The surface this nanobody covers on peptide methionine sulfoxide reductase MsrB is built mostly from loops, with a few strand residues among them. It mixes aromatic rings, exposed backbone and charged side chains.

The target sequence is: MTAKDSKSEDEWKQKLTKEQYHVLRLKGTERPFSGKYWNNREKGLYYCAGCGAPLFDSNAQFESGCGWPSFSAPISDKDVDMQSDLSLGMKREEVLCNKCGSHLGHVFDDGPKLTGLRYCINSISLDFKPEV

The starting nanobody is: QVQLAESGGGLVQAGGSLRLSCAASGRTSSLYNMGWFRQAPGKERDFVAGINILTGTAYYADSVKGRFTITRDNYKNTLYLQMDSLKPEDTAVYYCKGFEAEDADPHPEAVWGQGTLVTVSS

Co-folded model of the target and the binder:
């Protein structure tokens, strides 16, 4: 019963837009520079668009030039899971929401020196709530 | 494979101007974004300016807006950074950075040049 609170894929399809479902559940990627948050500079928190869990803080956000919102770390390491992704003939580390398993993006070791990491995250996987 | 090579760095007096170049070679058709980063002594590498190659849209760090202009020469696969009204705090090694995308390539790794030194004297 470990997935008692987890939604079925039919429930996800009803909750999410078609584009959200494609990215969060089917592991799609939004086009670079097309999302809401790649150049967002507002202070606040980013939440999982699927389940509402807090994932990233704007204070960890930086401009990477990649065309997606980029973060040096999640709010807490426990908020995300990582797994290997070999889908394009090269190893990448997929980033998942720890709570609902939704696909968020990928992490790379070419980030700022404080952590060395670049979490390259689809805007459509996130819901931003600005601070007052 | 894309290779990036910067040039145009040097010594310039405060208030002066300098133009950096970044020549892209190799599989340049896969580039979708290019930009400039800089690393001052003892600091991390910071974003300066970027350009979406597909749309031509330029974007800038706040610290350089109004002083720096990023452009691209379509014929030469060369990125430029025109730096005007230079200040001593602009002293840094300037790096060209690019992102390659092949069809359906999610979230790519970065490609970097070797860097070119800019020194702005007071």

Residues are numbered sequentially along each chain, not by an antibody scheme. All structures and binding effects here come from evaluating computer models, not from measurement.

At the start, the binder's CDR1 and CDR2 gather around target Phe33, while its framework reaches target Arg41, Glu63, Ser64 and Lys113. CDR3 runs from target Gly65 and Cys66 past Trp68 to Arg92 and Phe108.

The first candidate is N52L/E102A. Binder Asn52, in CDR2, rests on target Phe33, while Glu102, in CDR3, has no steady partner. The modelled interface deteriorates, and the starting design stays. No reliable pose emerges, so neither substitution can be singled out.

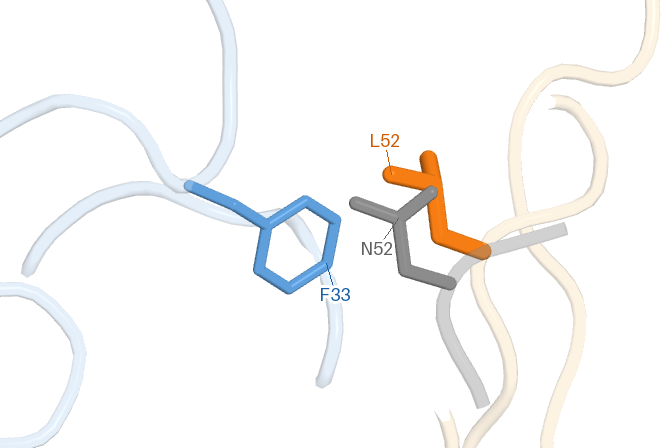
N52L beside target Phe33, with the old side chain in gray, the new one in orange and the target in blue. Each close-up shows one of several predicted models, with close polar atoms joined by dashes; the text follows the consensus of the predictions, so the two can differ.

In Y32M/K97I, CDR1's Tyr32 lies against target Pro32, Phe33, Cys66 and Trp68 and hydrogen-bonds to the Cys66 backbone. CDR3's Lys97 bonds to the backbone of target Ser64. The pair is predicted to impair binding, and its placement is uncertain. Neither new side chain can donate a hydrogen bond, which may be the cost.

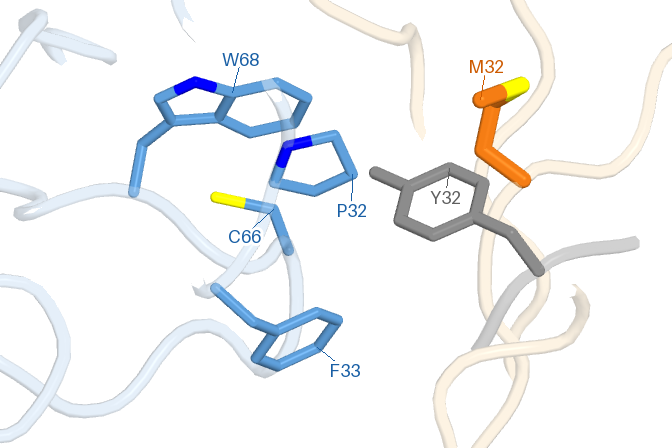
Y32M with target Pro32, Phe33, Cys66 and Trp68.

F99Q replaces a CDR3 ring that packs against target Gly65, Cys66 and Arg118. The modelled interaction gets weaker, with no dependable pose. Glycine leaves the target's backbone exposed, and a flat ring probably covers it better than a flexible amide.

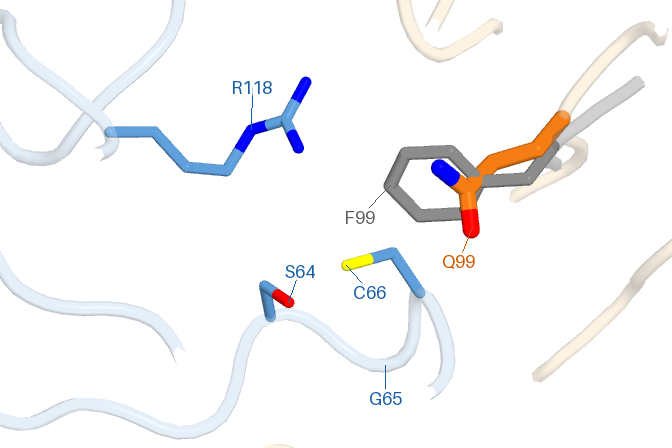
F99Q with target Ser64, Gly65, Cys66 and Arg118.

N33R/Y59P alters two neighbors of target Phe33. CDR1's Asn33 also bonds to the target's Gly65 backbone, and CDR2's Tyr59 also touches target Trp38. The combination is predicted to be deleterious and yields no settled complex. Arginine could crowd the site, or proline could distort the binder's backbone as it removes a ring.

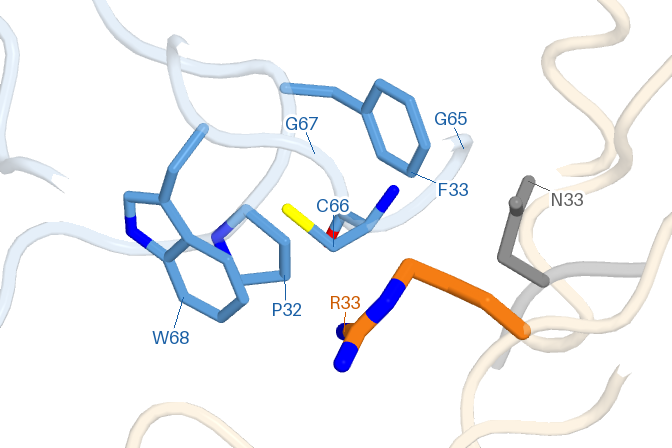
N33R with target Pro32, Phe33, Gly65, Cys66, Gly67 and Trp68.

Next comes E109W, at a CDR3 glutamate that leans on target Phe108. The modelled interface improves greatly, making this the best design so far. Tryptophan keeps Phe108 and adds target Met90 and Arg92. A broad indole plausibly suits these nonpolar surfaces and the arginine better than a carboxylate does. Elsewhere, binder Ile53 and Leu54 settle on target Phe33, with Leu54 also reaching Ser34. Binder Tyr32 and Asn33 loosen from Phe33, and Asn33 loses its bond to Gly65.

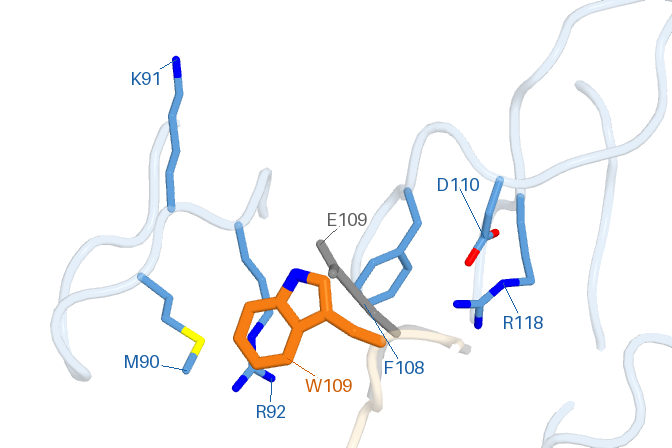
E109W with target Met90, Lys91, Arg92, Phe108, Asp110 and Arg118.

I53L/W109S changes both Ile53, on target Phe33, and the tryptophan spanning target Met90, Arg92 and Phe108. The modelled interaction becomes much weaker, so the E109W design stays. No trustworthy pose is found. Serine's inability to cover the tryptophan's patch is a likely cause, though I53L may contribute.

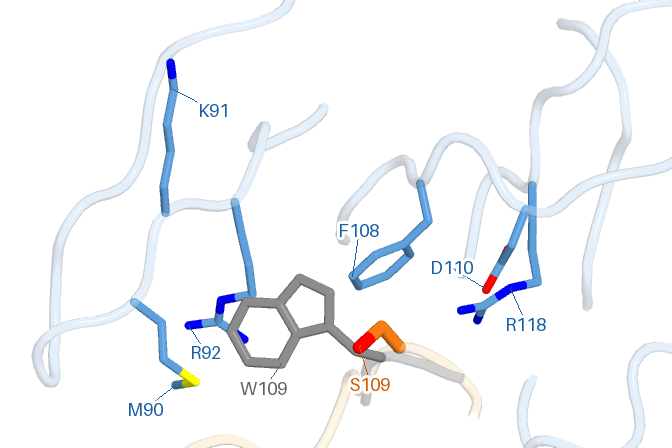
W109S with target Met90, Lys91, Arg92, Phe108, Asp110 and Arg118.

D105S/P106H edits adjacent CDR3 residues. In the best design so far, Asp105 forms a salt bridge with target Arg92 and Pro106 touches target Thr29. The pair is predicted to be beneficial and is carried forward. The backbone of Ser105 now bonds to Thr29, the new histidine lies against Arg92, and binder Glu102 takes over the salt bridge. Binder Lys97 also ceases to sit near the like charge of target Arg118. The gain may come from the loop's rearrangement as a whole.

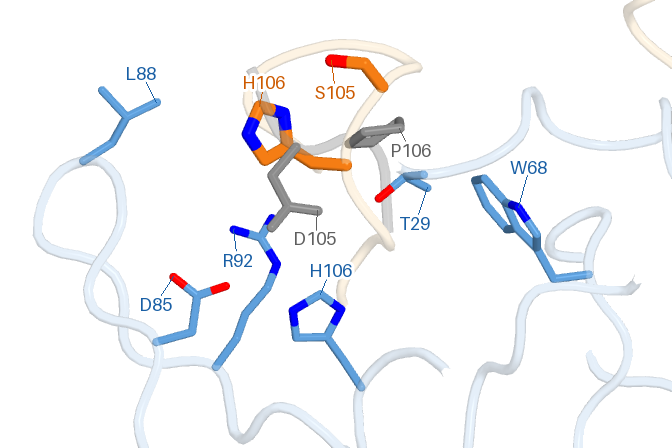
D105S/P106H with target Thr29, Trp68, Asp85, Leu88, Arg92 and His106.

H107G removes a CDR3 side chain nestled among target Thr29, Trp68, Gly105, Phe108 and Cys120. Binder His107 also hydrogen-bonds to target His106 and Asn122, and through its backbone to Arg92. Predicted binding is severely impaired, and the binder finds no clear placement. Glycine presumably empties a pocket that needs both bulk and polar atoms.

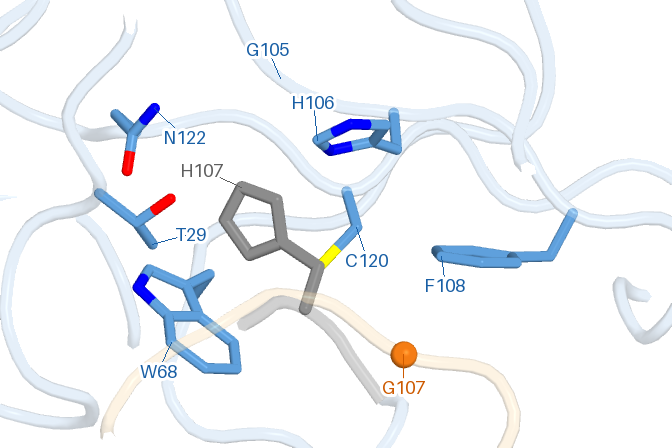
H107G with target Thr29, Trp68, Gly105, His106, Phe108, Cys120 and Asn122.

F99L revisits the ring lying on target Gly65 and Cys66. The modelled interface deteriorates sharply, leaving no reliable pose. Leucine is hydrophobic but branched, which suggests that this spot needs the ring's size or flatness as well.

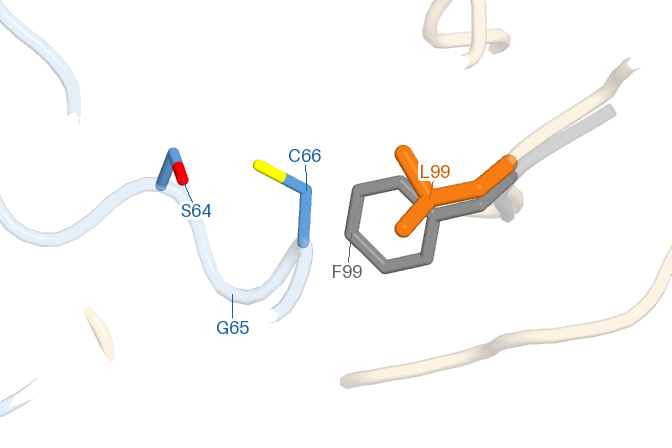
F99L with target Ser64, Gly65 and Cys66.

D103G concerns a CDR3 aspartate with no steady target contact. It is predicted to be deleterious. Glycine has no steady contact either, but binder Glu102 loses target Leu88 and its salt bridge to Arg92, and Lys97 again approaches target Arg118. The aspartate may help by holding the loop in shape.

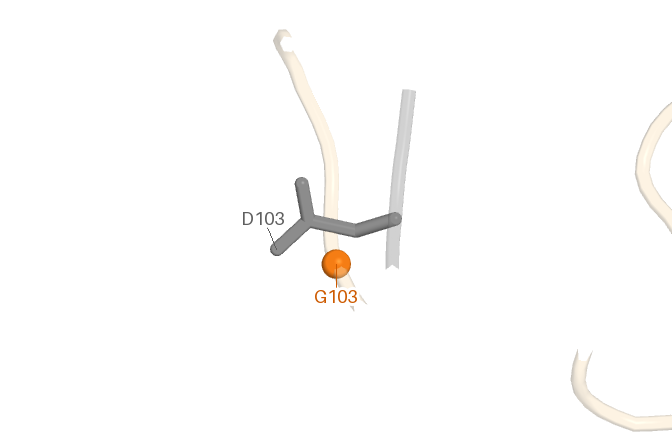
D103G, with no target residue close enough to be drawn.

H106A shortens the binder histidine resting on target Arg92. The modelled interaction gets stronger, and this becomes the best design so far. Alanine only grazes target Trp68, Leu88 and Arg92. Binder Pro108 gains target Cys66, while Tyr32 leaves target Pro32. A small side chain here may let neighboring residues seat better.

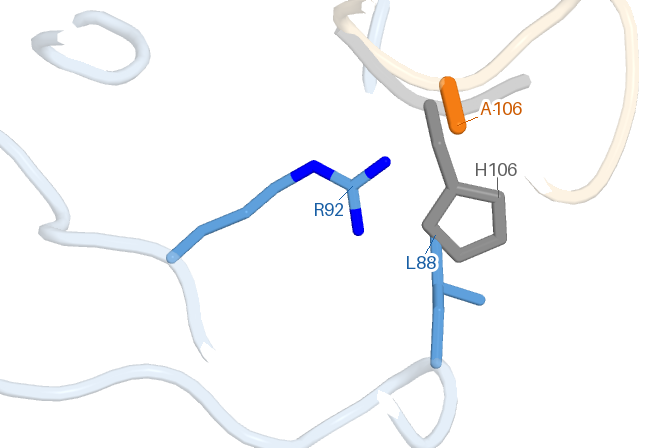
H106A with target Leu88 and Arg92.

T57N/A106H changes CDR2's Thr57, which has no steady partner, along with that lightly touching alanine. The pair is predicted to impair binding, so Ala106 stays. Asn57 finds no partner, the histidine returns to target Arg92, and Trp109 gains target Lys91, but Pro108 loses Cys66. This fits the preference just seen for alanine, although an effect of T57N cannot be excluded.

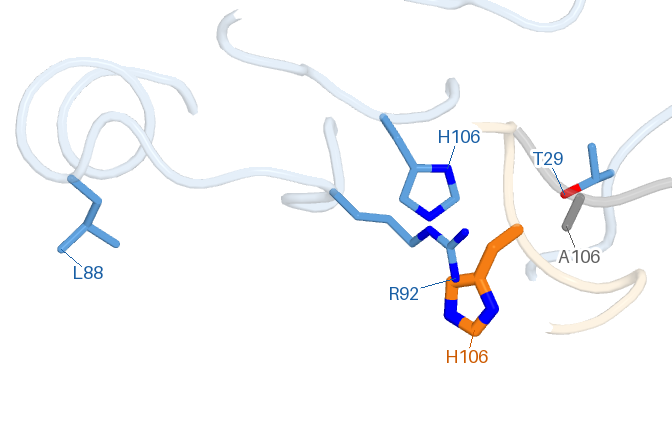
A106H with target Thr29, Leu88, Arg92 and His106.

N33S acts on a binder asparagine that now only brushes target Phe33 and Gly65. The modelled interface deteriorates substantially. Serine packs against Phe33 and bonds to the Gly65 backbone, and binder Tyr59 and His107 add bonds to the backbones of target Gly65 and Cys120, respectively. However, Ile53 and Leu54 come off Phe33, and Leu54 off Ser34. The lost packing seems to outweigh the new hydrogen bonds.

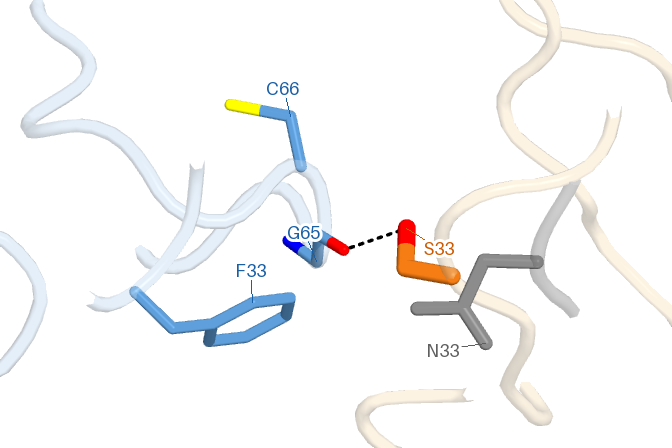
N33S with target Phe33, Gly65 and Cys66.

H107G is now tried on the Ala106 design, where His107 fills the same pocket and also hydrogen-bonds to target Trp68. The substitution is predicted to be strongly deleterious, with no dependable pose. The changed neighboring residue apparently cannot make up for the missing ring.

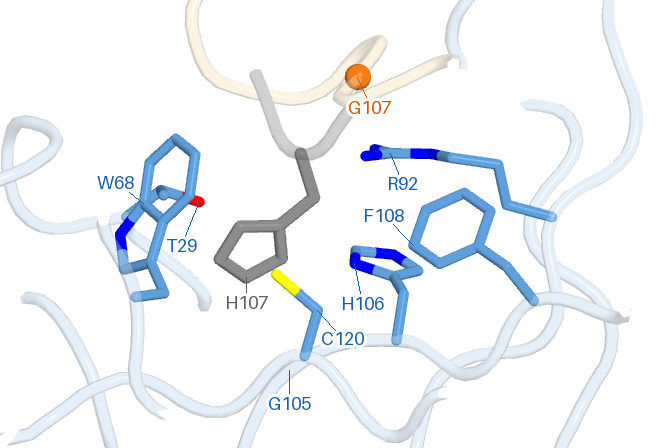
H107G with target Thr29, Trp68, Arg92, Gly105, His106, Phe108 and Cys120.

F99E puts a charge in place of the ring, which currently covers target Ser64, Gly65 and Cys66. The modelled interaction is far weaker and the placement unresolved. As with glutamine and leucine, the flat face is lost, and burying a carboxylate against backbone may add a further penalty.

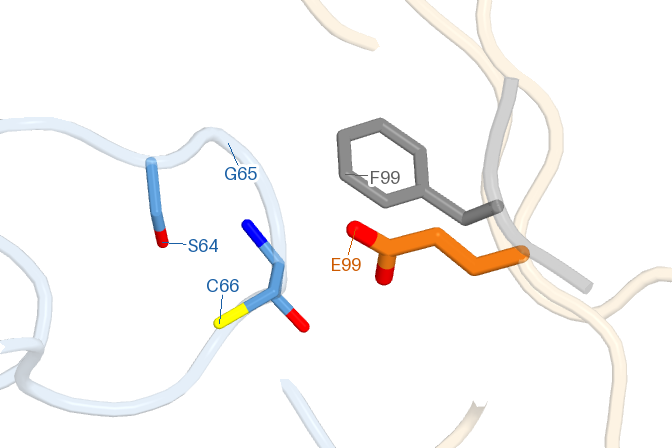
F99E with target Ser64, Gly65 and Cys66.

In N52L/E102S, Asn52 still touches target Phe33, while Glu102 now packs against target Leu88 and Met90 and pairs with Arg92. Predicted binding suffers greatly, and no convincing pose appears. Serine cannot keep the salt bridge, but N52L also featured in the earlier unfavorable pair, so either substitution could be responsible.

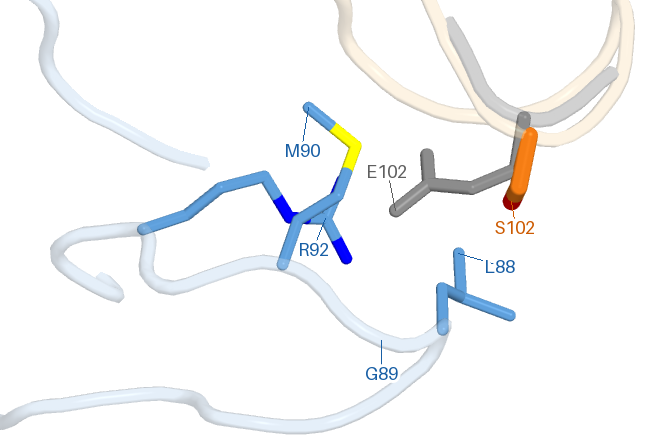
E102S with target Leu88, Gly89, Met90 and Arg92.

The best design overall carries D105S/P106A/E109W, all in CDR3. Its interface is confidently modelled, and it is predicted to bind far better than the start.

Its sequence is: QVQLAESGGGLVQAGGSLRLSCAASGRTSSLYNMGWFRQAPGKERDFVAGINILTGTAYYADSVKGRFTITRDNYKNTLYLQMDSLKPEDTAVYYCKGFEAEDASAHPWAVWGQGTLVTVSS

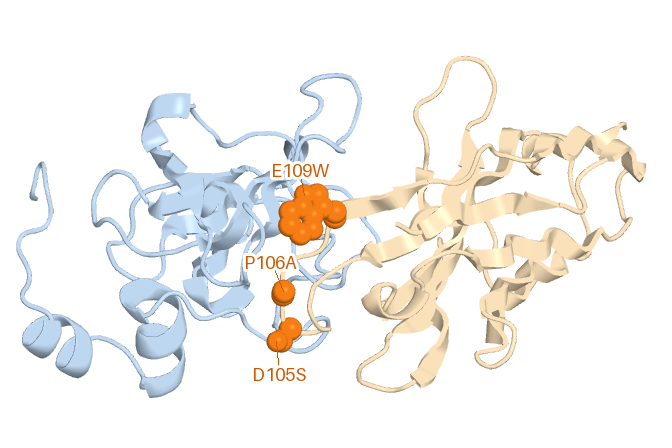
The final complex, with the target in pale blue, the binder in pale orange and the side chains that differ from the start as orange spheres.

For this target, the predictions favor a binder anchored by rings in CDR3. His107 fills and hydrogen-bonds within the pocket around target Trp68 and Phe108, Phe99 covers target Ser64 to Cys66, and Trp109 spans target Met90, Arg92 and Phe108. Around these, they favor a small residue at binder position 106 and an acidic partner for target Arg92, supplied by Glu102 and apparently supported by Asp103. Target Phe33 seems best served by packing from binder Ile53, Leu54 and Tyr59, with Asn33 retained nearby. Binder Tyr32 and Lys97 bond to the target's backbone and Asp62 pairs with target Arg41, though none was tested alone.

The predictions argue against removing the side chain at binder position 107, putting a nonaromatic residue at 99, loosening the loop with glycine at 103, or trading CDR2's packing on target Phe33 for extra hydrogen bonds.